# Reading a Nanobody Interface with an Archaeal Zinc-Finger Protein

The target was a zinc-finger domain-containing protein from Archaea, possibly one domain of a longer chain. Its binding site was mostly helical, combining nonpolar and aromatic side chains with several acidic ones. The binder was a 117-residue nanobody, and both chains are numbered sequentially. All structures and outcomes here came from computation, and no affinity was measured.

Target sequence: MSQREELEKLAKACEECSGKDTASLDEHLEKCPVCREYKMKAEKINQMMEAVHMLASKPDEERRKILSARMEQFASMPEDKRITAISDMLDSIAELSEEDRIKIAKTRTDIITSLPEQKKEVLMGTLKKVIAGWTHDRKMMEKQAVMAATQDYFILKRMIVRMMFKNMLE

Starting nanobody: EVQLVESGGGLVQTGGSLRLSCTASGSFVLFFRMGWYRQVPGTQYELVAGISLRGITTYEDSVKGRFTISRDNAKNTLYLQMNSLKPEDTGMYYCAGRAFGDTKPSWGQGTQVTVSS

A model of the two together, with the target as the first chain:
């Protein structure tokens, strides 16, 4: 989405600005805090989408480093913020192709299996809460990604990891 | 703050159709996901259909093949086309979404759907 298209949608959607003269979009954004906040959020959404696309395109080792740092950040957040951040990230990953979702899912499961138990419990507990509200279709899409991401695992590790996700994705 | 308003509910006979609409005072592009929820009084809300920012749809099994969710971002409108309605589809239908970065979702006030046998 072009910057112009995004800003025009923000101006059109703003209840306080509806019907006003928009001779200058920049002047409008300067004077309206509501439209400015919408612009900031839309920019963050675009940045998140660019980040998840780039994460999927990175070599495996680099993707692991980036995602590990992000997951450590999640584990240290208060729970309400962690739920929001994980929900936003999972929703943005859902916009990717199946191939790219599987790449990220594989890196995520690799990281989770190597985490200290306390951090694993925090992240998996939050993930359970986020997934609990999903439709069956969405749970099945995630289950398929976990199955694909773990198919290369040694059989014992594969069984353990798949069991870990089984209860939250049924 | 974005306000959501549902419309299009009503009384229909089994096998009938309804089209629900949900309009927003703000921009739908701030929601990665939006959805339609339903509730029979005294029960939990059930997410029956969801749609992503780019239009990827998901459904509960009980409505799959009968309901279609769609969004028109230019009109800031979310739709639920409900076909082949059954008495068990009776309930209050809400549109809802969580804007990026928000901890709490935005909900509409609901529109009643009643399916008679």

In the starting model, the nanobody's CDR1 loop lay against target residues including Tyr38, Ile45 and Met49. CDR2 hydrogen-bonded to the target's Glu95, Thr135 and Asp137, while CDR3 reached its Asp88 and Asp91. Each mutant was made from the running best and compared with it.

## 1. Gly101Arg

Gly101Arg, in CDR3, was disfavored by the calculation. The glycine backbone had hydrogen-bonded to target Asp88, but the mutant could not be placed reliably on the target. Although arginine might seem a natural partner for aspartate, glycine permits close approaches and unusual backbone angles, which this loop may have needed. The starting design remained the running best.

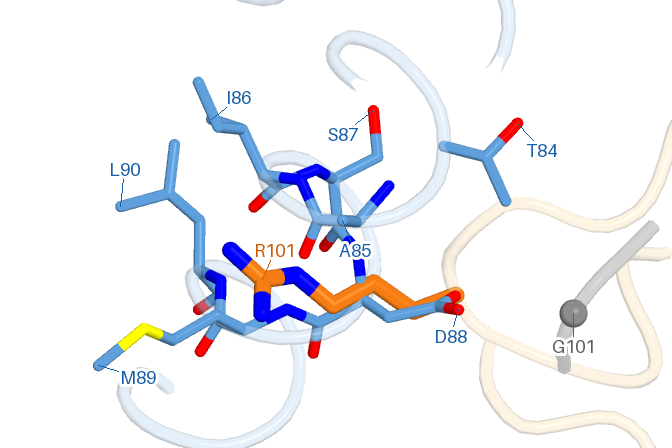
Gly101Arg is laid onto the earlier pose near target Ser87 and Asp88, with the old side chain gray, the new one orange and target residues blue. The close-ups each come from a single predicted structure, whose polar contacts are dashed; some don't hold up in repeat predictions, and the text doesn't count them.

## 2. Leu53Phe/Gly101Val

Computed binding went down with Leu53Phe/Gly101Val. Leu53 in CDR2 had made a backbone hydrogen bond to target Glu95, as Gly101 had to target Asp88, and the mutant's position was too uncertain to follow either bond. Both substitutions added bulk where the backbone approached the target. A second setback involving position 101 was consistent with a need for glycine, though the phenylalanine could also have contributed.

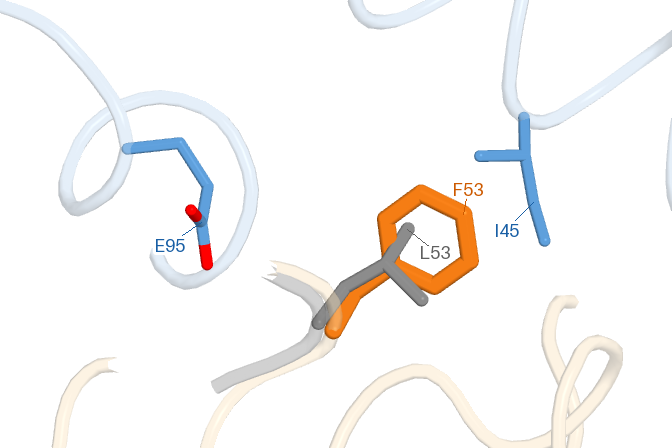
Leu53Phe is shown with target Ile45 and Glu95.

## 3. Arg98Leu/Thr103Ile

The CDR3 pair Arg98Leu/Thr103Ile was far inferior by the score. Arg98 had formed salt bridges with target Asp88 and Asp91, whereas Thr103 had only grazed target Asp80 and Thr84. No dependable binding arrangement emerged. Leucine cannot compensate neighboring negative charges, so losing the arginine was the likelier cause, although the substitutions were not tested separately.

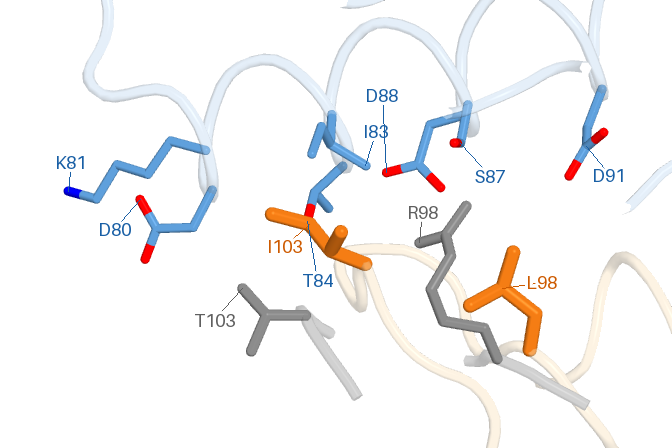
Arg98Leu/Thr103Ile is laid onto the earlier pose, with target residues including Thr84, Asp88 and Asp91.

## 4. Phe32Glu/Tyr59Asn

Phe32Glu/Tyr59Asn was predicted to diminish binding sharply. Phe32 in CDR1 had rested against target Ile45, Met49, Asp91 and Ser92, and Tyr59 in CDR2 had used its backbone to hydrogen-bond with target Asp137. The mutant's placement was unresolved. Exchanging an aromatic ring for a carboxylate beside nonpolar residues and an aspartate was plausibly costly, but the asparagine's share remained unknown.

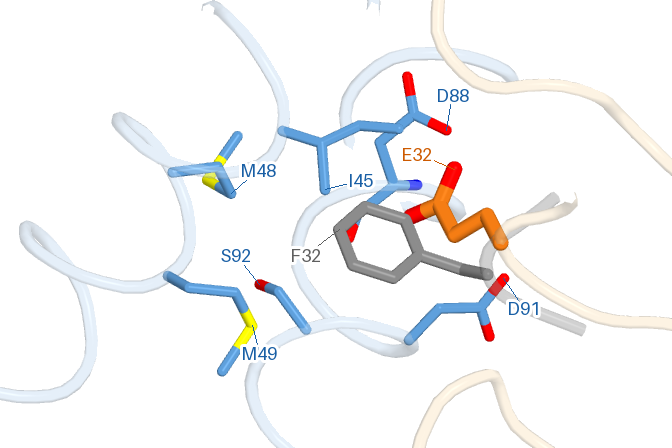
Phe32Glu is laid onto the earlier pose near target Ile45, Met49, Asp88 and Asp91.

## 5. Leu30Val/Arg33Glu

The calculation strongly disfavored Leu30Val/Arg33Glu, both in CDR1. Leu30 had fitted against target Tyr38, Lys41 and Ala42. Arg33 had touched target Asp91 and Arg138, the latter an uncomfortable neighbor of like charge. With no trustworthy model of the new complex, the explanation was tentative: valine may have been too short, and glutamate may have traded repulsion from the arginine for repulsion from the aspartate.

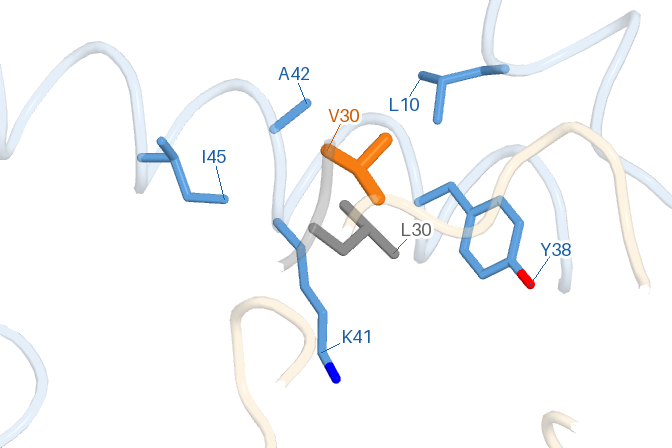
Leu30Val is laid onto the earlier pose among target Leu10, Tyr38, Lys41, Ala42 and Ile45.

## 6. Arg33Ala/Arg98Asn

With Arg33Ala/Arg98Asn, computed binding fell steeply. Both arginines had contacted target Asp91, and Arg98 had also paired with target Asp88. The mutant had no well-defined position on the target. Removing positive charge opposite this acidic patch offered a reasonable explanation, in agreement with mutant 3, though neither arginine's role was isolated. The starting design was still the running best.

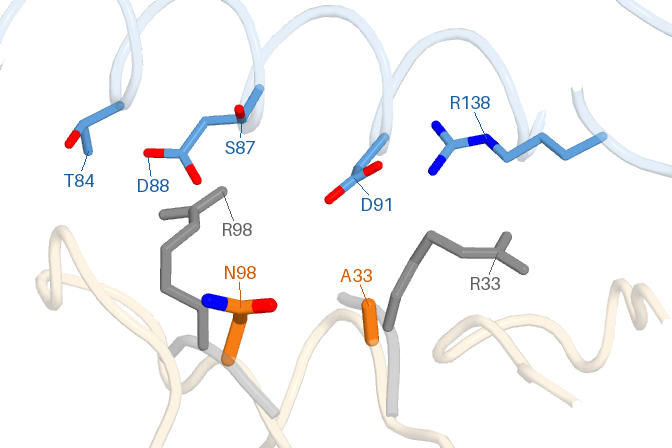
Arg33Ala/Arg98Asn is laid onto the earlier pose near target Asp88, Asp91 and Arg138.

## 7. Tyr59Ala

Tyr59Ala was predicted to boost binding greatly. The tyrosine's backbone hydrogen bonds to target Asp137 disappeared, and alanine made no lasting contact. The nanobody shifted, and its framework residue Tyr37 gained hydrogen bonds to target Thr135 and Asp137, as well as packing against Thr135. Meanwhile, binder Arg33 left target Asp91 and Arg138, and binder Leu47 left target Thr135.

The gain therefore seemed to belong to the rearranged interface, although the contacts did not reveal why the shift occurred. This mutant became the running best.

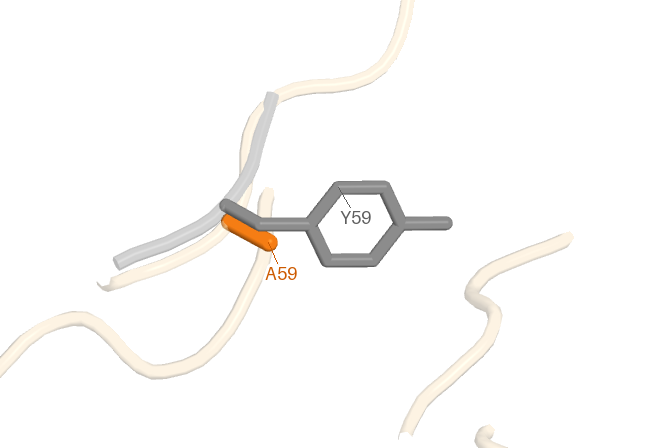
Tyr59Ala is shown with the old binder laid onto the new pose and no target residue close enough to draw.

## 8. Ile56Arg/Thr103Pro

Ile56Arg/Thr103Pro was superior by the score. Ile56 in CDR2 had made no consistent contact, whereas arginine hydrogen-bonded to the backbone of target Ala94, despite lying near the positive target Arg101. In CDR3, Thr103 had leaned on target Ile83, while proline only brushed target Ile83, Thr84 and Ser87. The new hydrogen bond may have helped, or proline may have stiffened the loop usefully. Both substitutions joined Tyr59Ala in the running best.

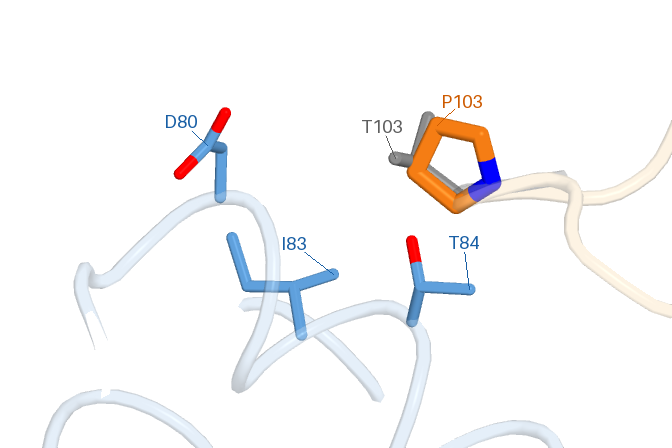
Thr103Pro is shown beside target Asp80, Ile83 and Thr84.

## 9. Val29Ile/Pro105His

Val29Ile/Pro105His lowered computed binding. Val29 in CDR1 had lightly touched target Tyr38 and Lys41, but isoleucine kept no regular contact. His105 in CDR3 preserved the proline's packing against target Gly133 and added a hydrogen bond to its backbone. Elsewhere, however, packing was lost between binder Phe32 and target Ser92, and between binder Tyr37 and target Asp137. The extra bond apparently did not repay those losses, and the pair was set aside.

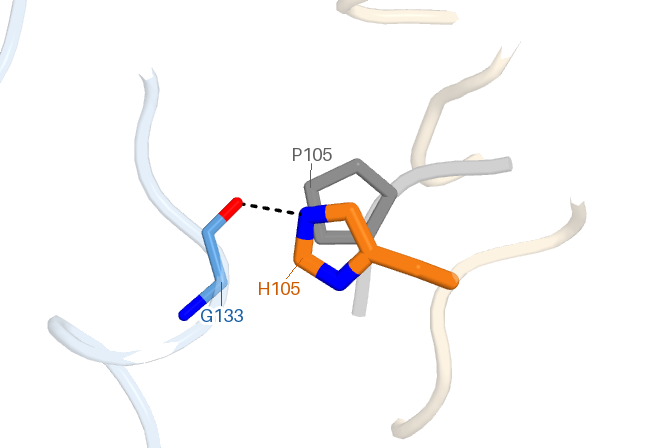
Pro105His is shown next to target Gly133.

## 10. Ala59Tyr

The reversion Ala59Tyr left computed binding essentially unchanged. Neither residue engaged the target consistently, so tyrosine did not recover its original bonds. This qualified the lesson of mutant 7: alanine had helped in the starting design but was dispensable in this later background. The running best kept Ala59.

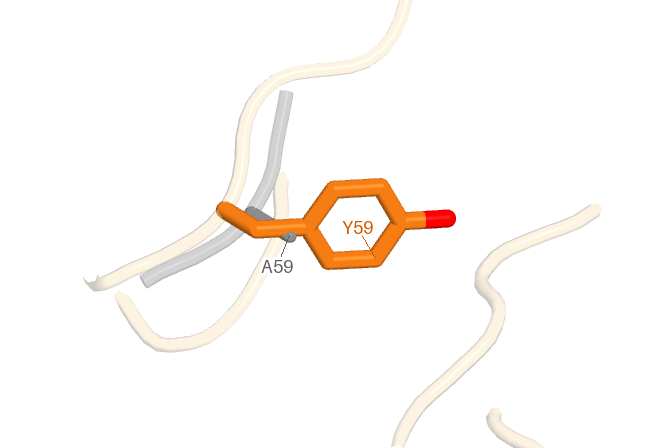
Ala59Tyr is shown with no target residue near enough to draw.

## 11. Phe28Leu/Ala59Tyr

Phe28Leu/Ala59Tyr was neither favored nor disfavored by the calculation. Phe28 in CDR1 had covered target Leu10, Cys14, Val34 and Tyr38, of which leucine retained Leu10 and Tyr38. Position 59 again stayed clear of the target. A smaller hydrophobic side chain thus seemed adequate for this greasy patch, but the running best stood.

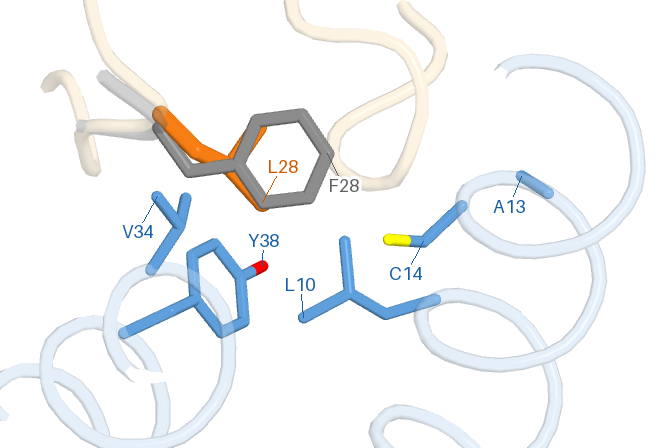
Phe28Leu is shown with target Leu10, Ala13, Cys14, Val34 and Tyr38.

## 12. Asp102Ala

By the score, Asp102Ala was about level with the running best. This CDR3 aspartate had formed a salt bridge with target Lys41 in the starting model, but by now it only skimmed target Thr84 and Ser87, as did alanine. Its charge appeared to matter little in the shifted arrangement, and Asp102 was retained.

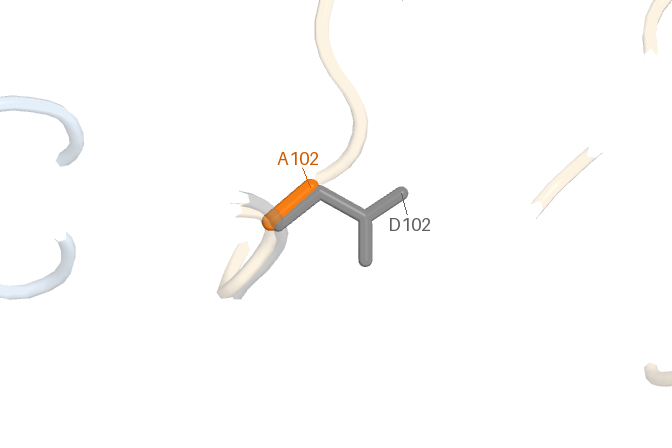
Asp102Ala is shown without target residues, none being close enough to draw.

## 13. Val29Phe/Ala59Tyr

Val29Phe/Ala59Tyr made little difference to predicted binding. Valine's faint contacts with target Tyr38 and Lys41 became a faint phenylalanine contact with Tyr38 alone, and position 59 remained unengaged. Added hydrophobic bulk probably offered little without a surface to bury it against. Neither substitution was kept.

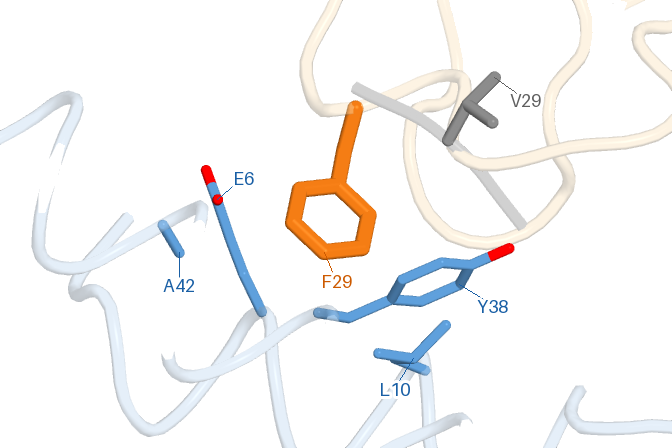
Val29Phe is shown with the old binder laid onto the new pose, near target Glu6, Leu10, Tyr38 and Ala42.

## 14. Thr58Asp/Asp102Ala

Computed binding held roughly steady with Thr58Asp/Asp102Ala. Thr58 in CDR2 had once hydrogen-bonded to target Thr135, but neither it nor aspartate made a persistent contact now. Ala102 merely brushed target Ser87, where Asp102 had also reached Thr84. Both positions seemed peripheral enough to tolerate a change of charge, and the running best was unchanged.

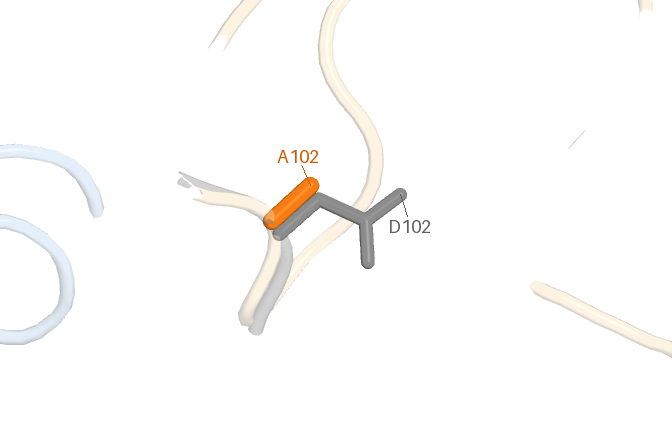
Asp102Ala is shown with no target residue within drawing range.

## 15. Phe32Ser/Pro103Thr

The calculation rated Phe32Ser/Pro103Thr far inferior. Phe32 had spanned target Asp88, Asp91 and Ser92, whereas serine reached only Asp91, albeit with a hydrogen bond. Thr103 regained its packing against target Ile83. Binder Arg33 switched its salt bridge from target Asp137 to Asp91 and bonded to the backbone of target Gly133. Binder Tyr37 lost its hold on target Thr135, which binder Leu47 touched instead.

These changes partly undid the rearrangement of mutant 7. Losing the ring may have unseated the nanobody, echoing mutant 4, but the proline's removal could also have mattered.

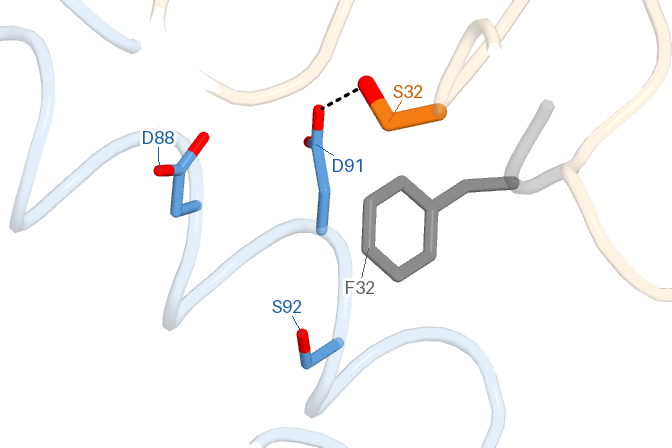
Phe32Ser is shown against target Asp88, Asp91 and Ser92.

## What the target favored

The overall best was mutant 8, carrying Ile56Arg/Tyr59Ala/Thr103Pro. It was far superior to the start by the score, and its interface was modelled with confidence.

Final nanobody: EVQLVESGGGLVQTGGSLRLSCTASGSFVLFFRMGWYRQVPGTQYELVAGISLRGRTTAEDSVKGRFTISRDNAKNTLYLQMNSLKPEDTGMYYCAGRAFGDPKPSWGQGTQVTVSS

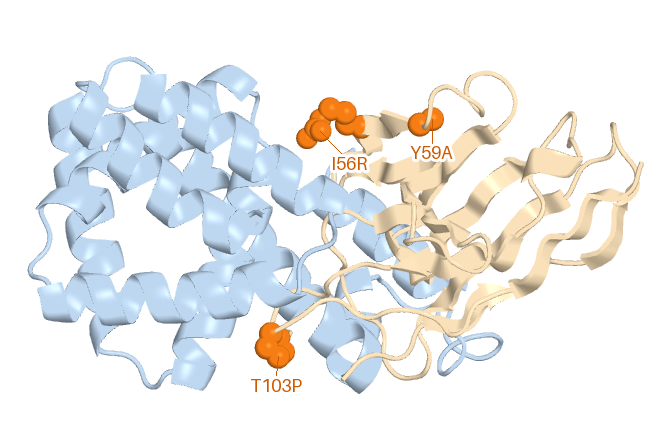
The final complex is shown with the target pale blue, the binder pale orange and side chains that differ from the start as orange spheres.

The predictions favored hydrophobic side chains at binder positions 28, 30 and 100, along the target surface formed by Leu10, Tyr38, Lys41 and Ile45. Leucine sufficed at 28, while Phe100 was never varied. Opposite target Asp88 and Asp91, they favored positive Arg98, aromatic Phe32 and compact Gly101, though only the glycine was tested alone.

In the preferred arrangement, binder Arg33 paired with target Asp137, and binder Tyr37 hydrogen-bonded to target Thr135 and Asp137. The backbone of binder residues 53 and 54 held target Glu95, with binder Arg56 reaching target Ala94. Arg56 and Pro103 were favored together, while binder positions 29, 58, 59 and 102 tolerated some variation.

The calculations argued against bulk at binder position 101, small or acidic residues at 32, loss of the arginines at 33 and 98, and new hydrogen bonds gained at the expense of established packing.